# Design review: a minibinder against a Thermithiobacillus DUF2007 protein

The target is a DUF2007 domain-containing protein from Thermithiobacillus. Its site combines an exposed helix near the N-terminus, a neighbouring histidine-bearing loop and an aromatic loop near the C-terminus. The binder is an 86-residue miniprotein with three helices. The structures and binding effects described here, however plausible, are computed rather than measured.

Target sequence: MRKIYQAANLFEAQILRDRLEAAHLRAEVFNAHAHSAAGALPVTEIYPEVWILEDNDWDLALRVLGEYQAELQAGNQCERRCQKCGEMVPGNFASCWNCGTELAEDC

Starting binder: NQNDEEELILFNLFKQQLEEMIELIKRLKNLSPRRRRALKKKIRRQAQLAFRYLKRRLRESGNREARQEIREQIKLVRIIFRLLKQ

The two are predicted to dock like this:
Amino acid sequence: MRKIYQAANLFEAQILRDRLEAAHLRAEVFNAHAHSAAGALPVTEIYPEVWILEDNDWDLALRVLGEYQAELQAGNQCERRCQKCGEMVPGNFASCWNCGTELAEDC
Amino acid sequence: NQNDEEELILFNLFKQQLEEMIELIKRLKNLSPRRRRALKKKIRRQAQLAFRYLKRRLRESGNREARQEIREQIKLVRIIFRLLKQ
Repeated sequence: MRKIYQAANLFEAQILRDRLEAAHLRAEVFNAHAHSAAGALPVTEIYPEVWILEDNDWDLALRVLGEYQAELQAGNQCERRCQKCGEMVPGNFASCWNCGTELAEDC
Repeated sequence: NQNDEEELILFNLFKQQLEEMIELIKRLKNLSPRRRRALKKKIRRQAQLAFRYLKRRLRESGNREARQEIREQIKLVRIIFRLLKQ
């Protein structure tokens, strides 16, 4: 098996793993638990890692990773104002984070 | 069952991570202006990922206890966004 990604947090790692599994690619997240213990136990500066279990899946997994990263970049290109509460909302949000109002199509 | 237990463990890890982000934001004023800006930007990006993921999981979850936990975590993400505005 091979490491495909080092994530900044558990959410990022789990999102990528979910996409890989949806594409029928076996993947695992390592170091998920160590980062979550930072407040109560001795802190280790270990980041979550996403690994592909089957080496033959590597090229397909890179395609899934590329699609994921492209979606992240699209969402980072714009913000829009919520028509109800006036807060600035990332363009790839379907609803306002502050008031819950559903927003028109993303940017 | 085993799938429900594994999901609960995962969401407990998510909650801990969100709580750590909140505590980190409270300490940002103790950092140099450059490090404060860099860390604030990283936390904001992480909170955006968490919000989208939790909203997706809320739509997909049929389990009442899981939906309630996801709603509580969305509230933590809102707190993060409000703290980052300050």

Each round makes one or more replacements in the incumbent, the best binder so far, and these carry forward only if the variant takes its place.

## Helices 1 and 2 along the target's helices and loops

In round 1, predicted binding to the target, given Leu13Trp, drops. The original leucine on helix 1 sits against the target's Leu10, Ala32 and His33. The variant cannot be placed reliably, so crowding by the larger indole ring is only a possible explanation.

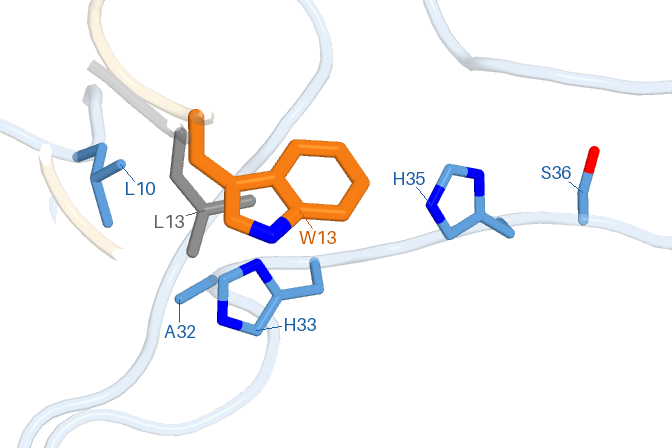
Leu13Trp near target Leu10, Ala32 and His33, with the old side chain gray, the new one orange and target residues blue. Here and below, any dashes link polar atoms that lie close in one sampled model; the text goes by what most predictions agree on, which may be fewer bonds.

With Leu49Glu in round 2, the modelled complex seems about as tightly bound. The leucine on helix 2 leans on target Glu12, whereas glutamate only grazes nearby target residues, including Phe11, Ile15 and Tyr68. The leucine contact appears dispensable, and the starting design remains the incumbent.

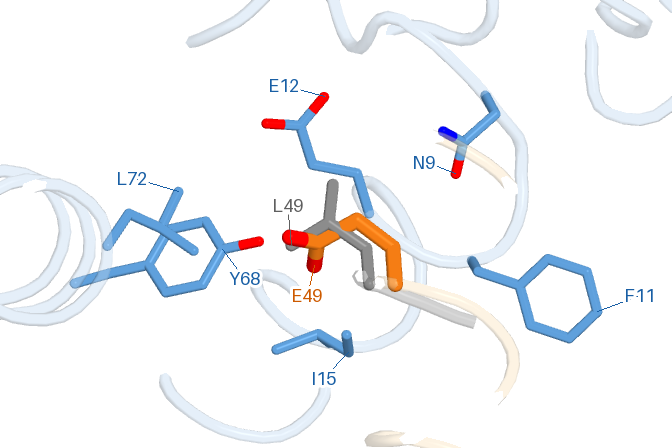
Leu49Glu among target Phe11, Glu12, Ile15 and Tyr68.

Round 3 brings Phe14Met, which is predicted to outperform the incumbent in binding the target. Both side chains reach from helix 1 to target Leu10, Phe11 and Gln14, so the contacts alone do not explain the gain. Flexible methionine may fit this patch more comfortably than a rigid ring. Met14 carries forward.

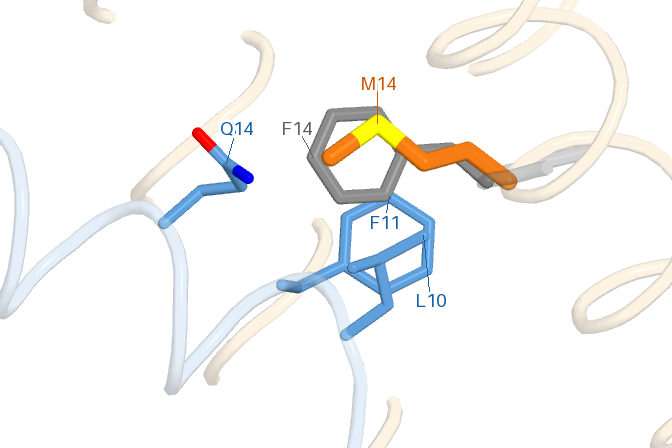
Phe14Met beside target Leu10, Phe11 and Gln14.

The Arg56Lys variant of round 4, set against the incumbent, is computed to be a roughly equivalent binder. Either residue forms a salt bridge from helix 2 to target Asp18, suggesting that the positive charge matters more than its shape. Arg56 stays.

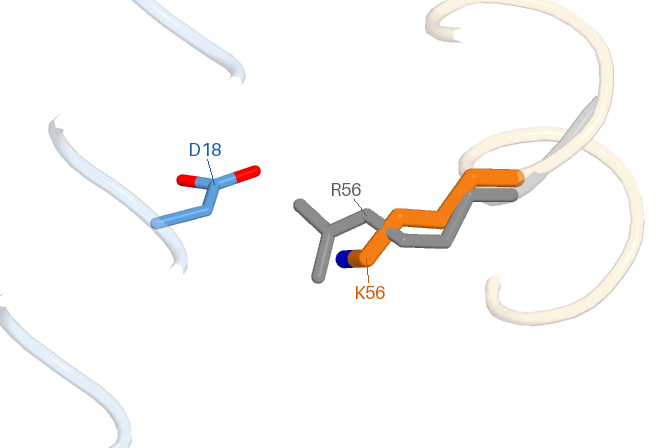
Arg56Lys opposite target Asp18.

With Arg45Lys installed in round 5, the binder is expected to prove about equivalent. Arginine on helix 2 hydrogen-bonds to target Asn76, which the shorter lysine merely brushes. That bond seems to contribute little, and the incumbent is unchanged.

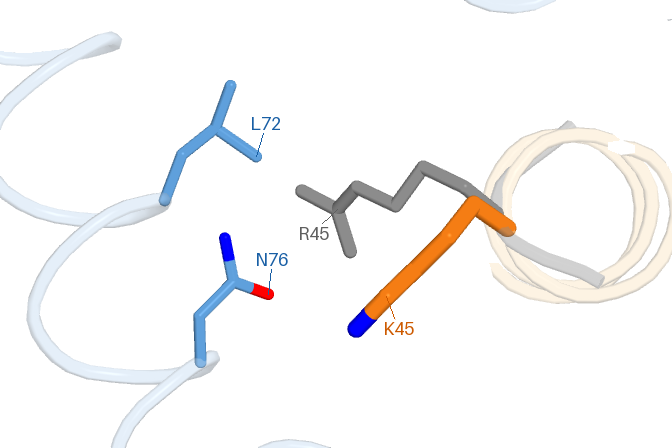
Arg45Lys near target Leu72 and Asn76.

In round 6, predicted binding with Lys55Glu rises. This helix 2 position keeps a hydrogen bond to target Ser95 and now also nestles against target Ala94 and Ser95, while binder Leu39 picks up target Ala40. A shorter side chain that accepts hydrogen bonds may suit the edge of this loop. Glu55 joins Met14 in the incumbent.

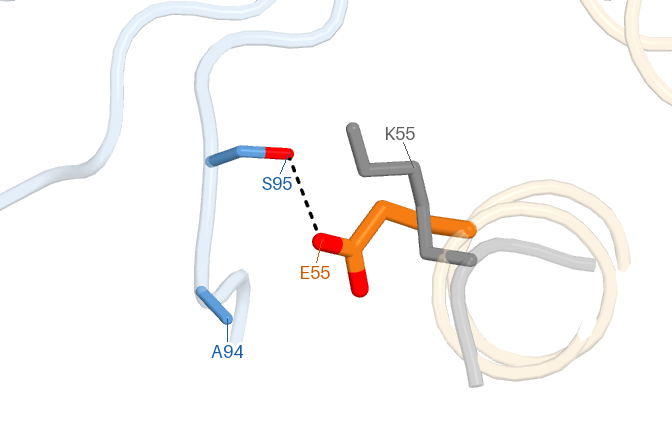
Lys55Glu beside target Ala94 and Ser95.

## The surfaces around target Phe11 and Trp97, and a binder loop

With Gln17Trp + Leu18Ile + Phe81Gly in round 7, the modelled complex seems far more loosely bound. On helix 1 of the incumbent, Gln17 hydrogen-bonds to the backbone of target Ala34 and Leu18 meets target Phe11. On helix 3, Phe81 lies against target Phe93 and Trp97. The variant has no trustworthy bound arrangement and is discarded. Glycine cannot supply that aromatic packing, but no replacement can be blamed individually.

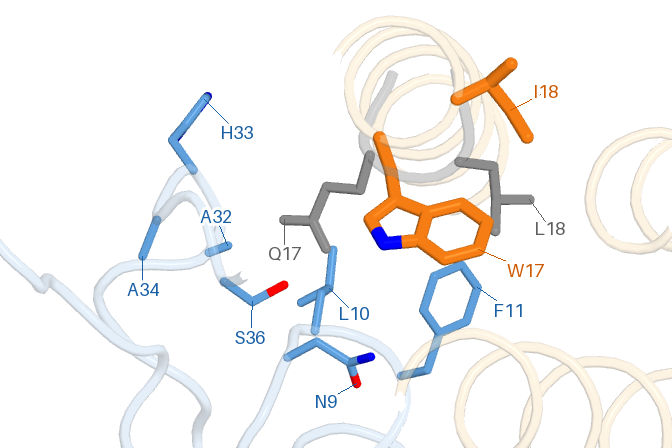
Gln17Trp + Leu18Ile, laid onto the earlier design's pose, near target Leu10, Phe11 and Ala34.

Round 8 brings Asn63His, which roughly matches the incumbent in predicted binding. Neither residue in this binder loop makes lasting contact with the target. Binder Leu39 loses touch with target Ala40 at no evident cost, and Asn63 stays.

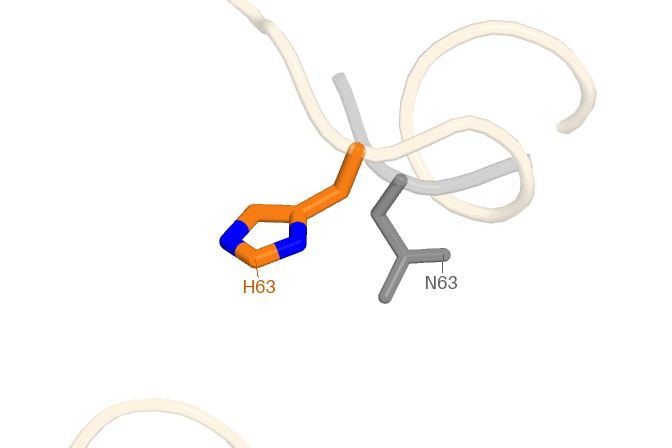
Asn63His, with no target residue close enough to draw.

The Leu39Asn + Ala50Thr + Phe81His variant of round 9 is computed to be a far weaker binder than the incumbent. On helix 2, Asn39 gives up target Ala40, while Thr50 still meets target Phe11. His81 keeps target Trp97 but exchanges target Phe93 for contact with Asn98 and a hydrogen bond to Glu87. Helix 1 also loses its hydrogen bonds to target Ala34 and His35. Added polarity at hydrophobic contacts may be responsible, though the effects cannot be separated. None of these replacements is kept.

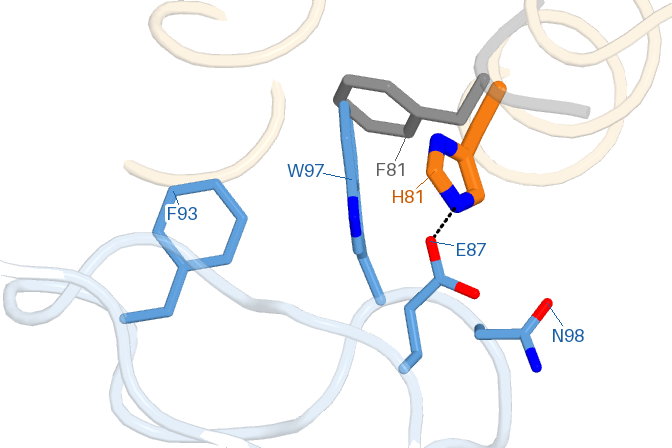
Phe81His among target Glu87, Phe93, Trp97 and Asn98.

With Met14Ile + Gln46Thr + Arg78Tyr installed in round 10, the binder is expected to prove inferior. Ile14 retains target Phe11 but not Leu10 or Gln14. On helix 2, position 46 loses the hydrogen bond from its own backbone to target Asn9. On helix 3, Tyr78 touches target Trp97 without arginine's bond to that residue's backbone. Any of these losses could matter, and a new salt bridge from binder Arg52 to target Glu71 apparently does not compensate. The incumbent stands.

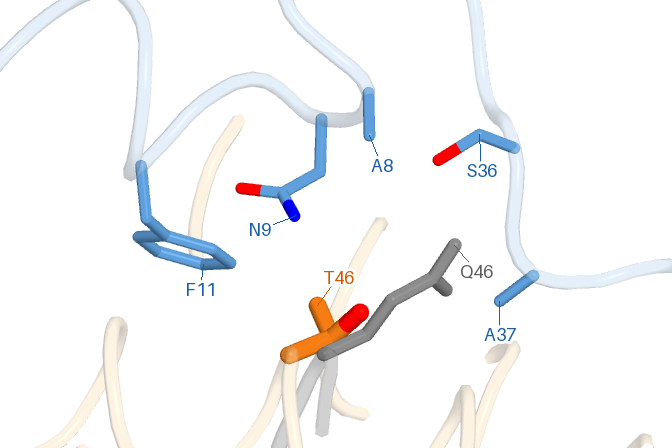
Gln46Thr near target Asn9, Phe11 and Ser36.

## Helix 2 between target Asn9 and the aromatic loop

In round 11, predicted binding with Gln46Lys alone drops sharply. Lysine reaches the backbone of target Ser36 and Ala37, but the backbone hydrogen bond to target Asn9 disappears. Binder Tyr53 also leaves target Phe11, and binder Glu20 leaves target His35. The long, positive side chain may shift how the binder sits, and Gln46 stays.

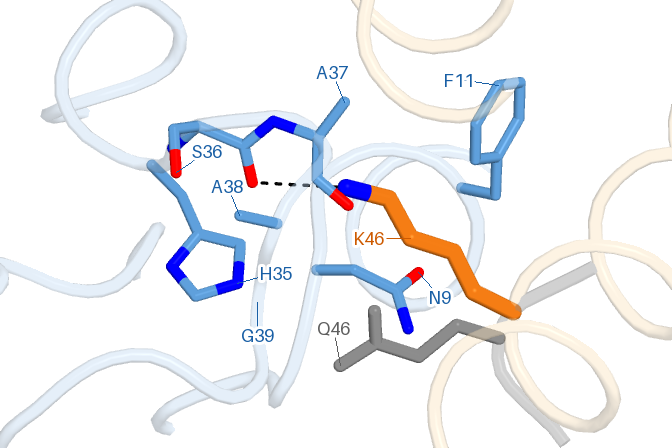
Gln46Lys among target Asn9, Phe11, Ser36 and Ala37.

With Phe51Trp in round 12, the modelled complex seems more tightly bound. Tryptophan on helix 2 preserves the contacts with target Phe93 and Trp97 and adds Cys96. Nearby, binder Arg82 gains a hydrogen bond to the backbone of target Asn98. The broader ring probably covers this loop more fully, and Trp51 enters the incumbent.

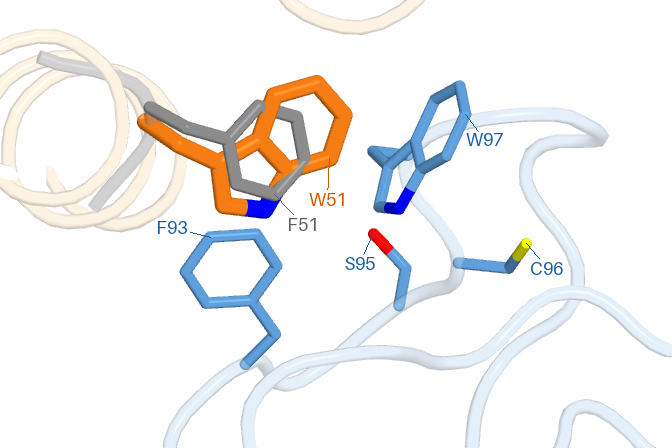
Phe51Trp against target Phe93, Cys96 and Trp97.

Round 13 brings Gln46Lys into the Trp51 background, where it is predicted to underperform the incumbent by a wide margin. The backbone bond to target Asn9 is lost again. Lysine touches target Phe11 while binder Tyr53 and Leu54 both let go of it, suggesting disrupted packing around that ring. The replacement is dropped.

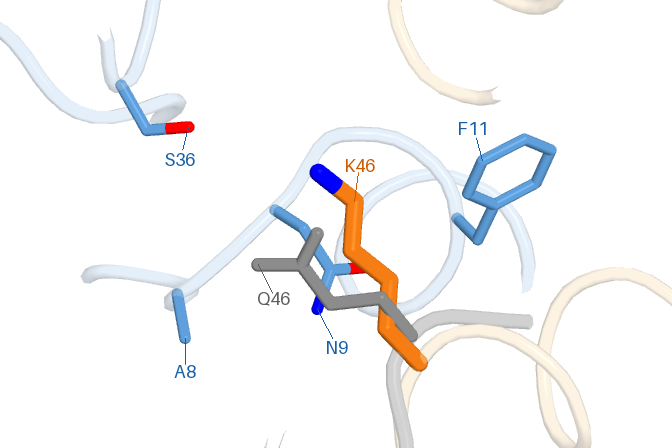
Gln46Lys near target Ala8, Asn9, Phe11 and Ser36.

The Gln46Ser + Trp51Tyr + Glu55Val variant of round 14, set against the incumbent, is a far weaker binder in the prediction. Ser46 hydrogen-bonds to target Asn9, but no longer through its backbone. Tyr51 keeps target Phe93 and Trp97 and forms hydrogen bonds to Ser95 and the Cys96 backbone. Nonpolar Val55 loses the bonds that glutamate makes here to target Ser95 and the Ala94 and Ser95 backbone. The losses at 46 and 55 are plausible causes, though neither is isolated, and the incumbent holds.

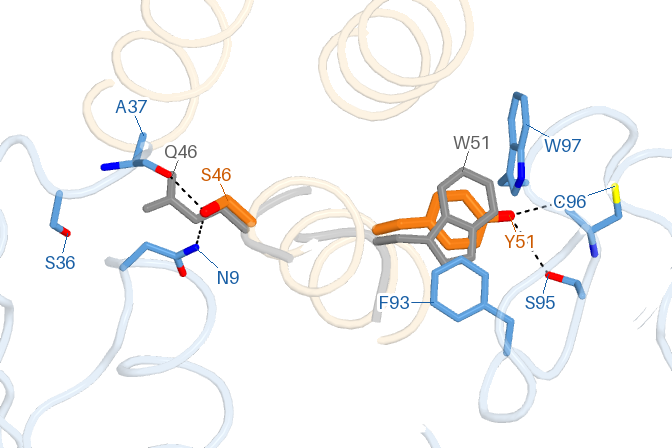
Gln46Ser + Trp51Tyr with target Asn9, Phe93, Ser95, Cys96 and Trp97.

## The rim and the loop-facing surfaces

With Arg57Lys installed in round 15, the binder is expected to prove about equivalent. Arginine at this helix 2 position has no persistent target partner, and lysine only skims target Asp18. The charge is conserved at what appears to be a peripheral position, and Arg57 stays.

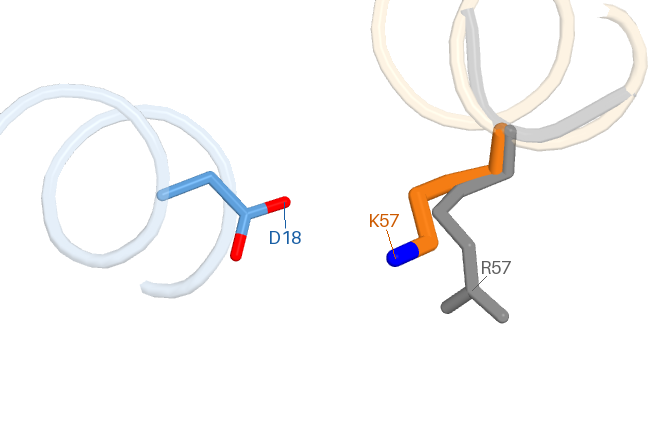
Arg57Lys near target Asp18.

In round 16, predicted binding with Leu8Lys stays about level. Neither side chain engages the target from this early part of helix 1, which probably explains why the added charge is tolerated. Leu8 is retained.

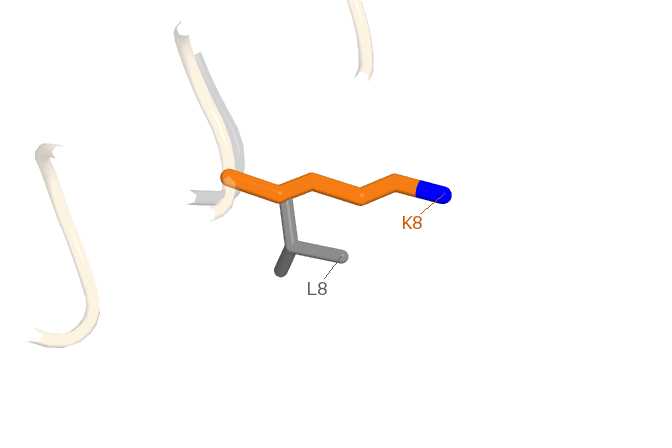
Leu8Lys, with no target residue near enough to show.

With Leu13Met + Gln46Glu + Arg52Ile in round 17, the modelled complex seems more tightly bound. Met13 keeps target Ala32 and His33 while releasing target Leu10. Glu46, close to glutamine in shape, preserves the backbone bond to target Asn9 that the threonine, lysine and serine variants lack. Ile52 on helix 2 meets target Asn92 as well as Phe93, which arginine already touches. Better nonpolar packing or reduced positive charge could help, but the credit belongs to the set, and all three carry forward.

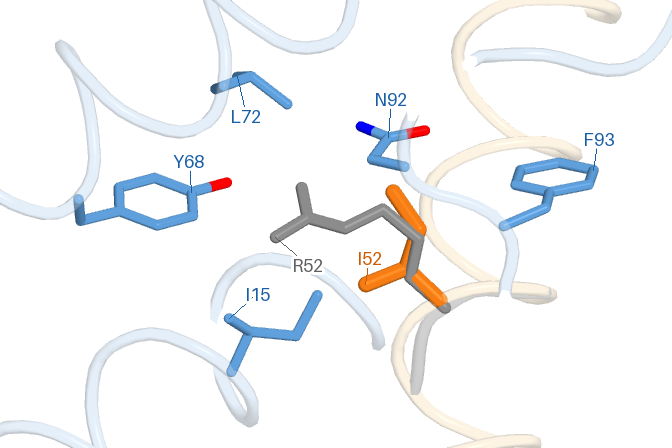
Arg52Ile near target Ile15, Tyr68, Leu72, Asn92 and Phe93.

Round 18 brings Leu24Ile, which approximately matches the incumbent in predicted binding. This helix 1 side chain shifts from target Leu41 to Ala38, apparently an even trade of nonpolar contacts. Leu24 stays.

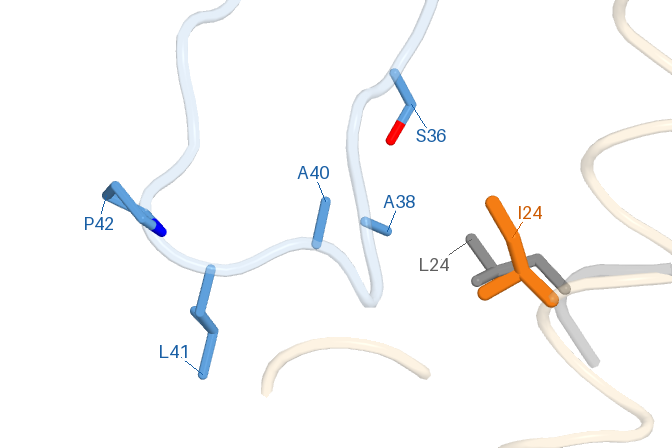
Leu24Ile beside target Ala38 and Leu41.

The Leu39Tyr + Gln48Asn + Arg82Asn variant of round 19 is computed to bind about as well as the incumbent. Tyr39 rests more fully against target Leu41, while the shorter Asn48 on helix 2 keeps target Phe93 but loses Pro90. Asn82 on helix 3 exchanges hydrogen bonds to target Asn98 for contact with Trp97. Gains and losses may cancel, or each may be small, and the incumbent is kept.

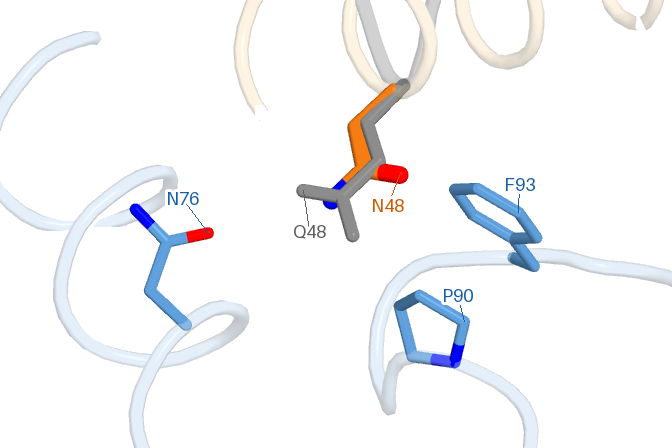
Gln48Asn near target Asn76, Pro90 and Phe93.

## The whole interface

The best design is that of round 17, carrying Leu13Met + Phe14Met + Gln46Glu + Phe51Trp + Arg52Ile + Lys55Glu. It is predicted to bind far better than the starting design, and its interface is modelled with confidence.

Final binder: NQNDEEELILFNMMKQQLEEMIELIKRLKNLSPRRRRALKKKIRREAQLAWIYLERRLRESGNREARQEIREQIKLVRIIFRLLKQ

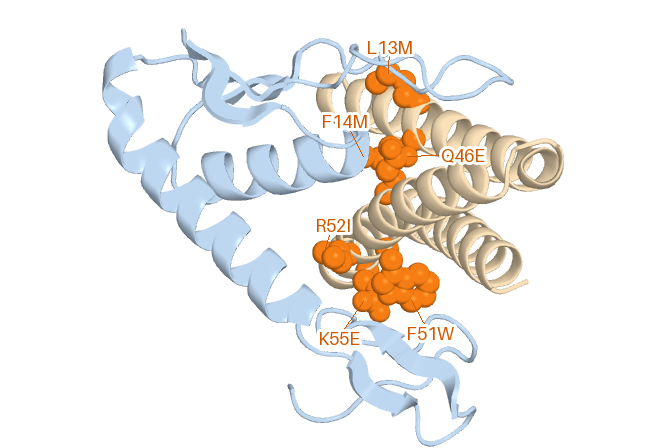
The final complex, with the target pale blue, the binder pale orange and side chains that differ from the start as orange spheres.

The predictions favor a binder that covers both aromatic patches of the target. Target Phe11 is enclosed by binder Met14, Leu18, Ala50, Tyr53 and Leu54, with flexible methionine preferred over phenylalanine at 14. Target Phe93 and Trp97 are met by aromatic side chains at binder positions 51 and 81, with tryptophan preferred at 51. Binder Met13 and Ile52 flank these patches, though they are supported only in combination with Glu46.

Among the binder's polar positions, the predictions favor glutamate at 55 for the target's Ala94 and Ser95, and glutamine or glutamate at 46, where the backbone bonds to target Asn9. Arginine or lysine at 56 pairs with target Asp18, and the best design retains the bond from Arg78 to the backbone of target Trp97. Binder positions 8, 24, 45, 49, 57 and 63 tolerate the replacements tried without clear gain.

The predictions most clearly disfavor lysine at 46, followed by tryptophan at 13. They also argue for caution over shortening 46, putting a branched nonpolar residue at 14 or 55, or giving up Phe81, although that evidence comes only from combined replacements.